Researcher: This site mixes greasy leucine and methionine side chains with aspartates and glutamates, so a binder faces two kinds of chemistry side by side. The target is a DUF6894 domain-containing protein from Hyphomicrobiales, and the binder is a nanobody.

The target sequence is: MPRFHFNVHDGYSKSDHEGTELPDWKAARTEAIRLAGMLILDEAERIAREPDWHMDVADERGLILFRLDLTIVEAPVTQGWR

The starting nanobody is: QLQLVESGGGLVQAGGSMRLSCAASGTGRIFNMGWHRQAPGKQRELVARIMGGSTYYDDSVKGRFTISRDNTKNTVYLQMNSLKVEDTAVYYCAAKVVSRGDGISLEDYWGQGTQVTVSS

Predicted starting complex, target first:
Amino acid sequence: MPRFHFNVHDGYSKSDHEGTELPDWKAARTEAIRLAGMLILDEAERIAREPDWHMDVADERGLILFRLDLTIVEAPVTQGWR
Amino acid sequence: QLQLVESGGGLVQAGGSMRLSCAASGTGRIFNMGWHRQAPGKQRELVARIMGGSTYYDDSVKGRFTISRDNTKNTVYLQMNSLKVEDTAVYYCAAKVVSRGDGISLEDYWGQGTQVTVSS
């Protein structure tokens, strides 16, 4: 069963050293979405502060198969609010 | 820290059934749980994994083993039916936990293992 690494970039770049065995890349994509949802629920403030929040999903060779990005785009009217 | 407590292993005749249990206790948000096994002289291998609403099985156990979760607890079960001598191994419960320290990390926790012996 192939192994996938779920690397979260939330202002820190920590590697998923062990990875997770899953049947294929489609299963890995589904589970990356589940992990992202869990993190949105639990870590909303950290995500709000990180302008380049993303998750890379890589195979055992280190090839990034896909990337999940979560971006908050602020309207120009909010610029300068203090 | 997360602690995993396994139960249910033992001796069973080929064709028989056995149910393993793994209760997780402690702190941390569990992303997934699963069962691995290690037969004598072999490497530890995945048997079954449960992640959210999805289950995954090694081909060697599909249709014979069922992983399930108690909806109200961090407890998983492995129902093993139609057991074969080749299923003889130490079975380990595993959990992957989301740690909330400096940055997000995924950490693995393992039980002590329970012996399953299938006699012919």

Modeller: Every structure and every change in binding here is a prediction; none is a measurement. Numbering runs sequentially along each chain, with no antibody scheme. Each candidate is compared with the baseline, the best design so far.

Researcher: Take Y56K with G101A. Binder Tyr56, in CDR2, lies against target Leu22, Pro23, Ala27 and Glu31 and hydrogen-bonds to that glutamate. Binder Gly101, in CDR3, makes a backbone hydrogen bond to target Arg46. True or false: candidate and baseline bind about equally?

Modeller: False; the candidate is predicted to bind worse. Neither new residue can be placed reliably, so the contacts offer no explanation. Losing the aromatic ring may matter, but the two substitutions cannot be separated.

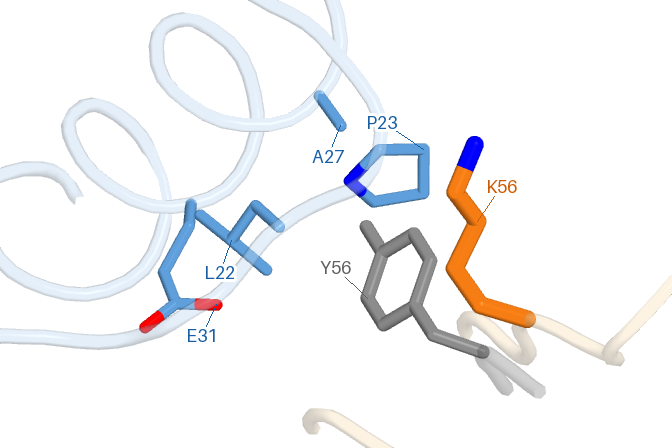
Y56K beside target Leu22, Pro23, Ala27 and Glu31, with the old side chain gray, the new one orange and target residues blue. Only one of the repeated predictions is pictured each time, with dashes for its possible hydrogen bonds; only those that persist from model to model count as bonds in the text.

Researcher: Binder Arg100, in CDR3, forms salt bridges with target Asp42 and Glu43. If R100Y were built, would it beat the baseline?

Modeller: Most likely, yes, by prediction, and it becomes the baseline. The tyrosine rests on target Leu39, Asp42 and Glu43 and hydrogen-bonds to Asp42. Covering the leucine while keeping a polar link probably outweighs the lost charge pairs. Elsewhere, binder Lys96 switches its salt bridge from target Asp16 to Glu18.

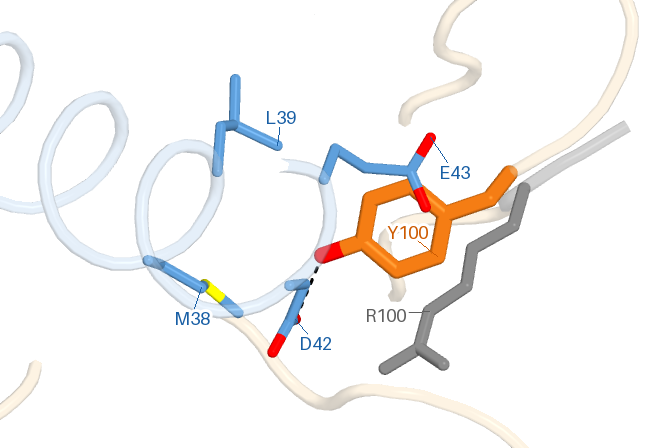
R100Y with target Met38, Leu39, Asp42 and Glu43.

Researcher: Now Y56F with S105R. In this baseline, binder Tyr56 touches target Pro23, and Ser105 in CDR3 hydrogen-bonds to target Lys14. Which binds more tightly, candidate or baseline?

Modeller: Neither; the predictions look equivalent, and the baseline stays. The phenylalanine touches target Met1 and Pro23, while the arginine gives up the hydrogen bond and puts positive charge near target Lys14. A gain and a loss may cancel, or both may be minor.

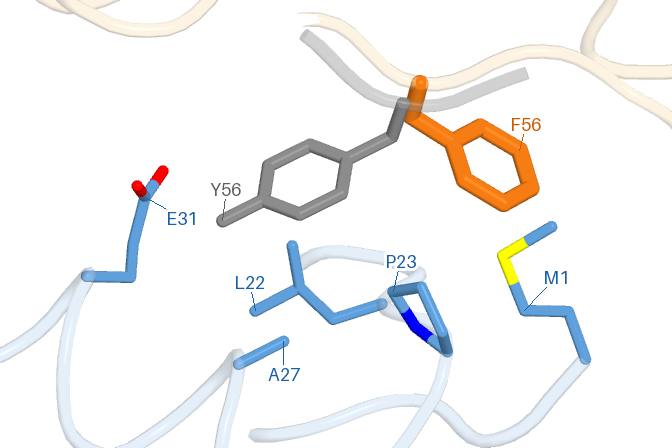
Y56F among target Met1, Leu22, Pro23, Ala27 and Glu31.

Researcher: Y100F removes the hydroxyl from binder Tyr100, which contacts target Leu39, Asp42 and Glu43. Would you keep it or drop it?

Modeller: Drop it; predicted binding suffers. The ring still meets target Leu39 and Glu43, but both the hydrogen bond and the packing with Asp42 disappear. That suggests the hydroxyl helps anchor the ring to the carboxylate.

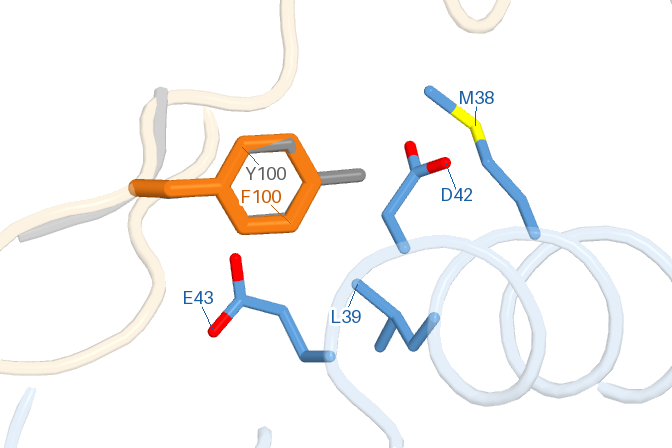
Y100F beside target Leu39, Asp42 and Glu43.

Researcher: G101D and D102S change neighbours in CDR3. Binder Gly101 has its backbone bond to target Arg46, while binder Asp102 leans on target Tyr12 and makes a backbone hydrogen bond to Lys14. How does the pair rank against the baseline?

Modeller: The baseline is predicted to bind more strongly. The serine still touches target Tyr12, but both backbone bonds go, and the new aspartate finds no lasting partner. The loop may need glycine's flexibility, though either substitution could be responsible.

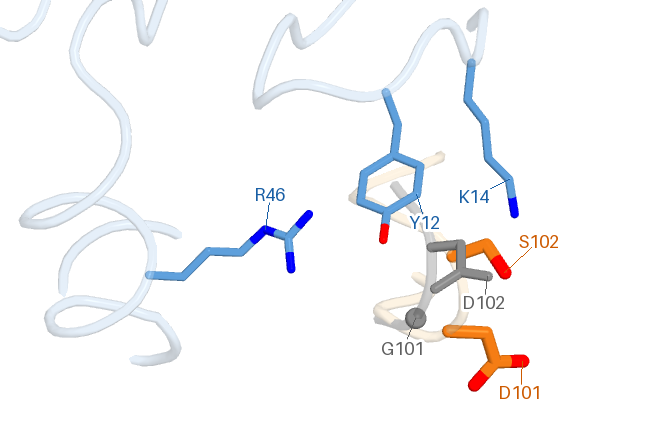
G101D and D102S with target Tyr12, Lys14 and Arg46.

Researcher: Binder Asn32, in CDR1, only grazes target Thr20. Suppose I claim that N32Y leaves binding about the same. True or false?

Modeller: False; modelled binding improves, and N32Y is carried forward. The tyrosine both presses against target Thr20 and hydrogen-bonds to it, and binder Phe31 gains a backbone bond to target Arg34. The longer side chain seems to span a gap that asparagine leaves open.

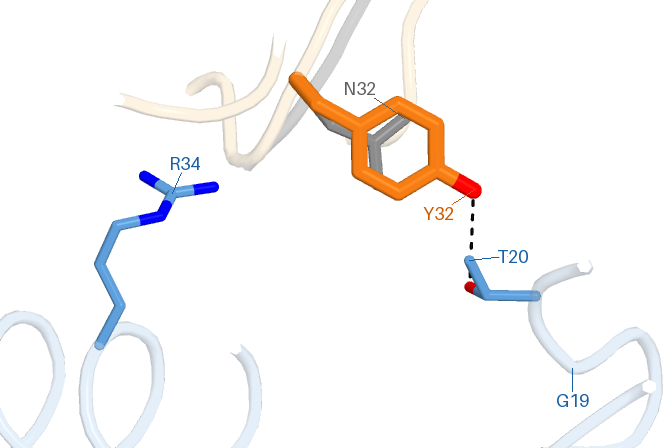
N32Y near target Gly19, Thr20 and Arg34.

Researcher: Y32Q with Y100H replaces the binder tyrosine on target Thr20 and the one on target Leu39, Asp42 and Glu43. Once built, would this candidate outdo the baseline?

Modeller: Probably not; it is expected to fall short. The glutamine hydrogen-bonds to target Glu31 instead of Thr20, and the histidine bonds to target Glu43 and leaves Leu39. New hydrogen bonds apparently do not replace the tyrosines' packing, though the cost cannot be divided between the positions.

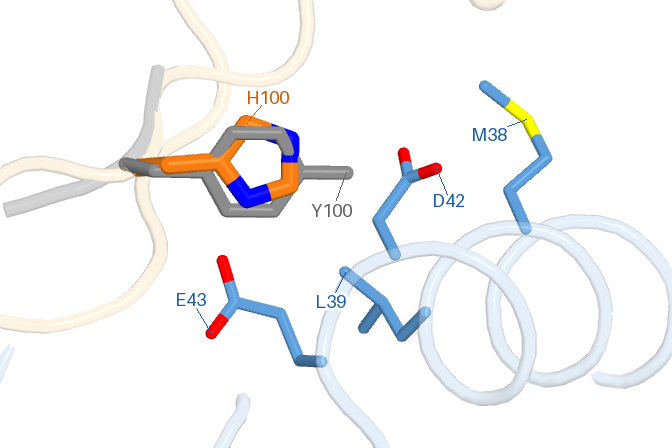
Y100H beside target Leu39, Asp42 and Glu43.

Researcher: Consider R29Y with I104V. Binder Arg29, in CDR1, lies along target Met38 and forms a salt bridge with Asp42. Binder Ile104, in CDR3, sits on target Val8 and Leu39. Is the candidate or the baseline tighter?

Modeller: The baseline, as computed. The tyrosine hardly reaches target Met38 and Asp42, whereas the valine retains both of isoleucine's partners. The lost salt bridge is the likelier cause, although this pair does not isolate it.

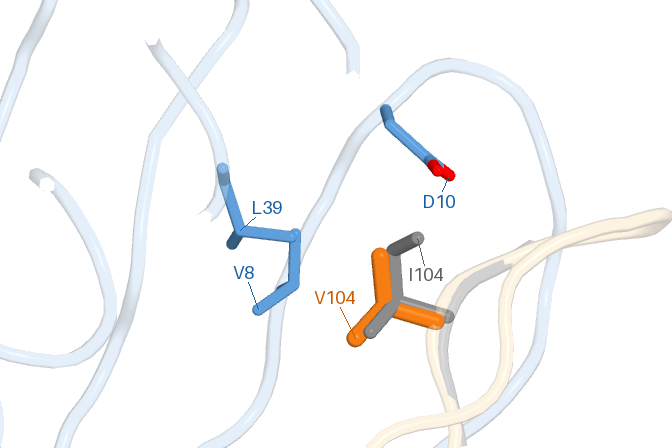
I104V with target Val8, Asp10 and Leu39.

Researcher: Binder Val98, in CDR3, just brushes Leu35, Met38 and Leu39 on the target's helix. Keep V98I or drop it?

Modeller: Keep it; predicted binding improves, so it joins the baseline. Isoleucine settles against those same helix residues. Its extra carbon probably fills space over this hydrophobic patch and shields more of it from water.

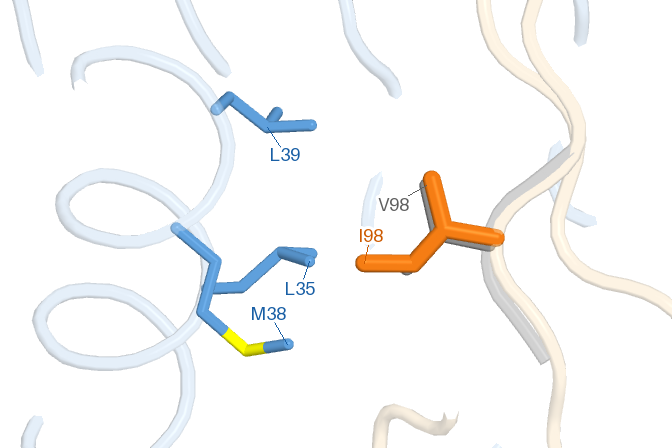
V98I facing target Leu35, Met38 and Leu39.

Researcher: Binder Lys96, in CDR3, now hydrogen-bonds to the backbone of target Gly19. Where does K96H rank against the baseline?

Modeller: Below it in predicted binding. Histidine makes only glancing contact with the target loop at Asp16, Glu18, Gly19 and Thr20, and the hydrogen bond is gone. Being shorter and mostly neutral, it is probably a poorer match for this acidic loop.

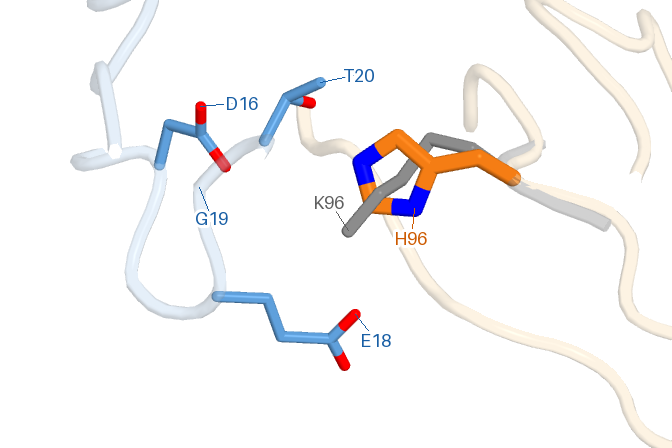
K96H near target Asp16, Glu18, Gly19 and Thr20.

Researcher: Binder Asp108, in CDR3, sits close to another negative charge, target Glu18. The claim is that D108N binds about as well as the baseline. True or false?

Modeller: True; they are predicted to be about equal, so aspartate stays. Asparagine touches target Glu18 and hydrogen-bonds to it. The contact looks friendlier, but perhaps water already screens the repulsion, leaving little to gain.

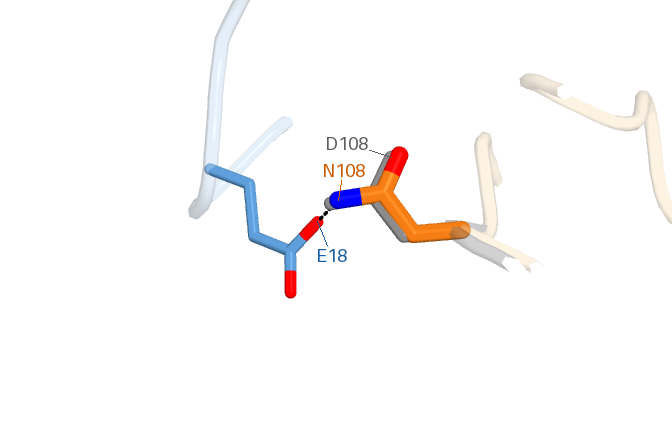
D108N beside target Glu18.

Researcher: Binder Leu106, in CDR3, nestles against target Phe6, Asp16 and Leu35. Assuming L106D were made, would it beat the baseline?

Modeller: Very unlikely; it is predicted to fall far short. Aspartate loses those contacts and merely skims target His17 and Glu18. Binder Tyr32 and Lys96 also lose their hydrogen bonds to target Thr20 and Gly19. A carboxylate presumably cannot settle between hydrophobic residues and another acid, and the disturbance spreads.

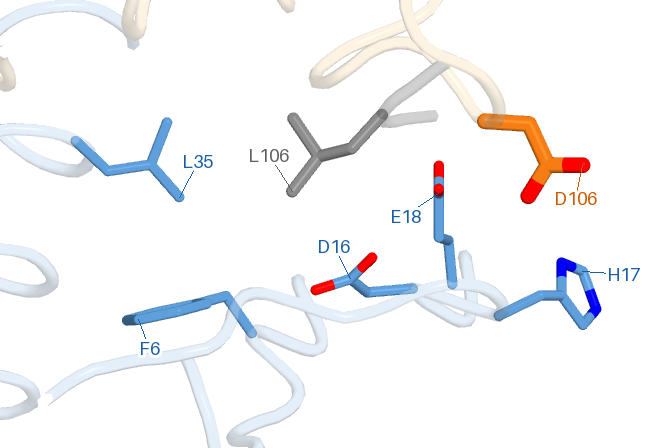
L106D among target Phe6, Asp16, His17, Glu18 and Leu35.

Researcher: D108Q puts a longer, neutral amide in place of binder Asp108, near target Glu18. Which holds the target more tightly, this or the baseline?

Modeller: Neither; computed binding is equivalent, and the baseline stands. Glutamine rests against target Glu18, which also gains a salt bridge from binder Lys96. Again, the neighbouring negative charges seem to cost little.

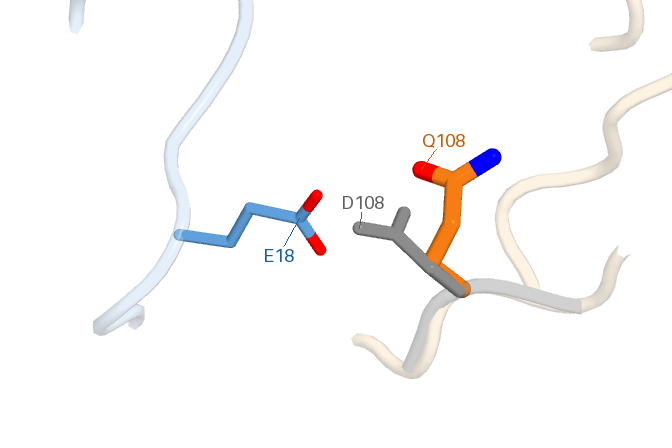
D108Q beside target Glu18.

Researcher: Take S99I with I104V, both in CDR3. Binder Ser99 has no stable contact with the target, and binder Ile104 touches target Val8 and Leu39. Keep the pair or drop it?

Modeller: Keep it; binding is predicted to improve, and both enter the baseline. Binder Ile99 has no stable target contact either, and Val104 keeps the same partners, so the contacts do not explain the gain. An effect on loop shape is possible, but neither substitution can take the credit alone.

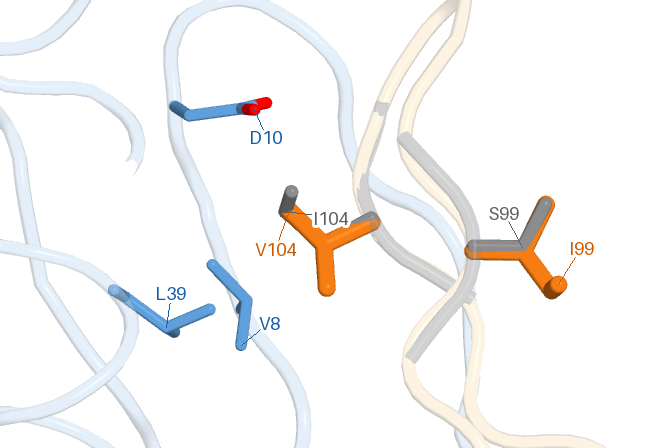
S99I and I104V with target Val8, Asp10 and Leu39.

Researcher: On this baseline, binder Asp108 is still near target Glu18. How does D108N rank here?

Modeller: Level with the baseline in predicted binding, so it is not adopted. Asparagine again touches and hydrogen-bonds to target Glu18, and binder Lys96 gains a salt bridge to that glutamate. These polar contacts may simply replace equally good ones with water.

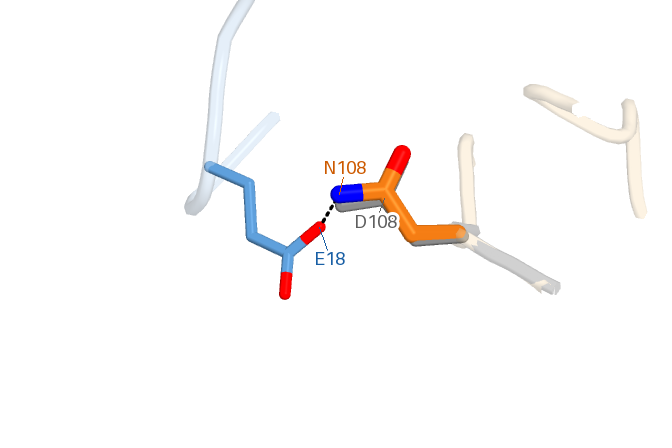
D108N and target Glu18.

Researcher: K96R swaps binder Lys96, bonded to the backbone of target Gly19, for arginine. True or false: the two designs bind about equally?

Modeller: True, as modelled, and lysine stays. Arginine keeps that bond, lies against target Gly19, and adds a salt bridge to Asp16 and a hydrogen bond to Thr20. Meanwhile, binder Phe31 loses contact with target Glu31. Either long, positive hydrogen-bond donor appears to serve here.

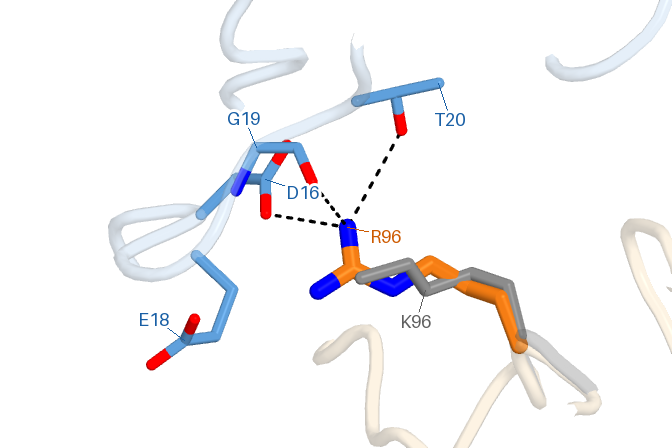
K96R near target Asp16, Glu18, Gly19 and Thr20.

Researcher: R29D reverses the charge of binder Arg29, which touches target Met38 and pairs with Asp42. If built, would it surpass the baseline?

Modeller: Probably not; weaker binding is expected. The packing and salt bridge vanish, and the new aspartate sits near the negative charge of target Asp42. Together with the candidate containing R29Y, this suggests that the position benefits from positive charge and reach.

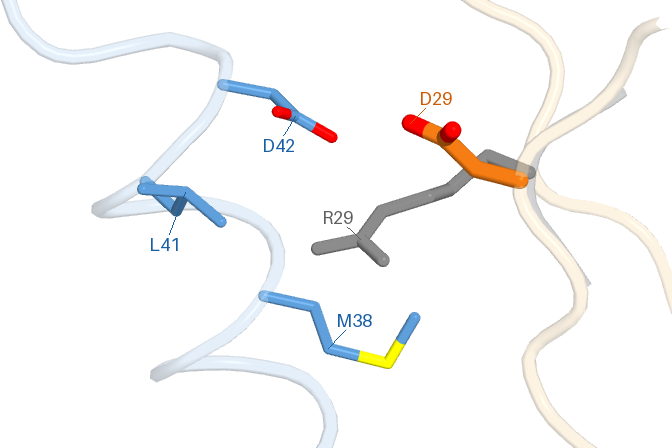
R29D facing target Met38, Leu41 and Asp42.

Researcher: K96L places a hydrophobic side chain where binder Lys96 bonds to the backbone of target Gly19. Compared with the baseline, which binds more tightly?

Modeller: The baseline, by a large predicted margin. Leucine scarcely reaches target Thr20, and its side chain cannot donate a hydrogen bond. With arginine tolerated and histidine worse, the likely requirement is a long, charged donor, and leucine is furthest from that.

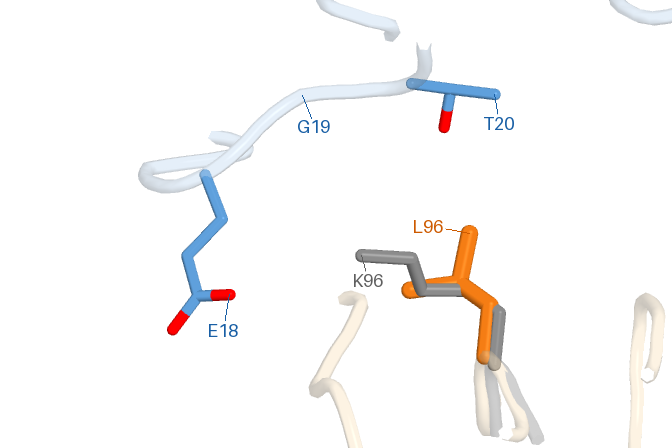
K96L near target Glu18, Gly19 and Thr20.

Researcher: Y100N puts a small amide in place of binder Tyr100, which covers target Leu39, Asp42 and Glu43 and hydrogen-bonds to Asp42. Keep or drop?

Modeller: Drop it; modelled binding weakens. Asparagine touches and hydrogen-bonds to target Glu43 but loses Leu39 and Asp42. Of the residues tried here, only tyrosine combines contact with that leucine and a bond to that aspartate, which probably explains its advantage.

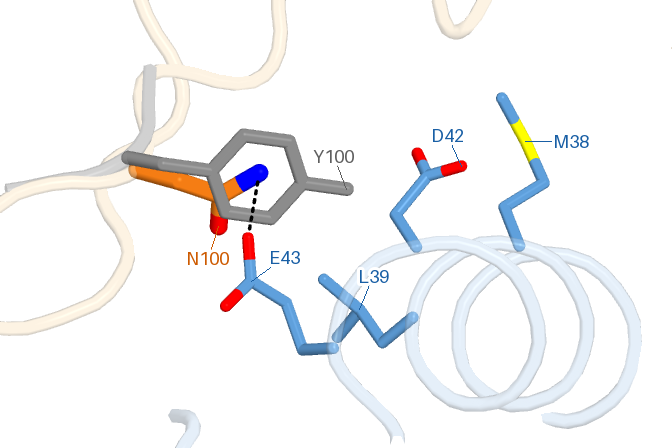
Y100N beside target Leu39, Asp42 and Glu43.

Researcher: Which design comes out best overall?

Modeller: The one carrying N32Y, V98I, S99I, R100Y and I104V. It is predicted to bind far better than the starting nanobody, and its interface is modelled with confidence.

Its sequence is: QLQLVESGGGLVQAGGSMRLSCAASGTGRIFYMGWHRQAPGKQRELVARIMGGSTYYDDSVKGRFTISRDNTKNTVYLQMNSLKVEDTAVYYCAAKVIIYGDGVSLEDYWGQGTQVTVSS

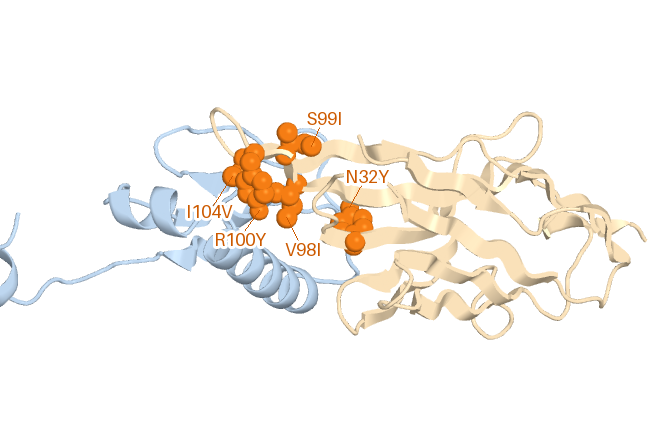
The whole final complex, with the target pale blue, the binder pale orange and the side chains that differ from the start as orange spheres.

Researcher: What does this target want from a binder?

Modeller: The predictions favor hydrophobic CDR3 side chains over the target's helix and adjoining strands. Binder Ile98 covers target Leu35, Met38 and Leu39, binder Leu106 meets target Phe6 and Leu35, and binder Val104 meets target Val8 and Leu39. That valine's benefit is seen only together with binder Ile99.

Around this patch, they favor tyrosines that both pack and hydrogen-bond: binder Tyr32 at target Thr20, and binder Tyr100 at target Leu39 and Asp42. They also favor long, positive side chains, with binder Arg29 facing target Asp42, and lysine or arginine at binder position 96 reaching the backbone of target Gly19. Binder position 108 accepts aspartate, asparagine or glutamine about equally.

Above all, the predictions argue against an acid at binder position 106 or a hydrophobic residue at 96. They also disfavor an acid at 29, and losing either the ring or the hydroxyl at 100. Binder Gly101 is probably best left alone, though that evidence comes only from paired substitutions.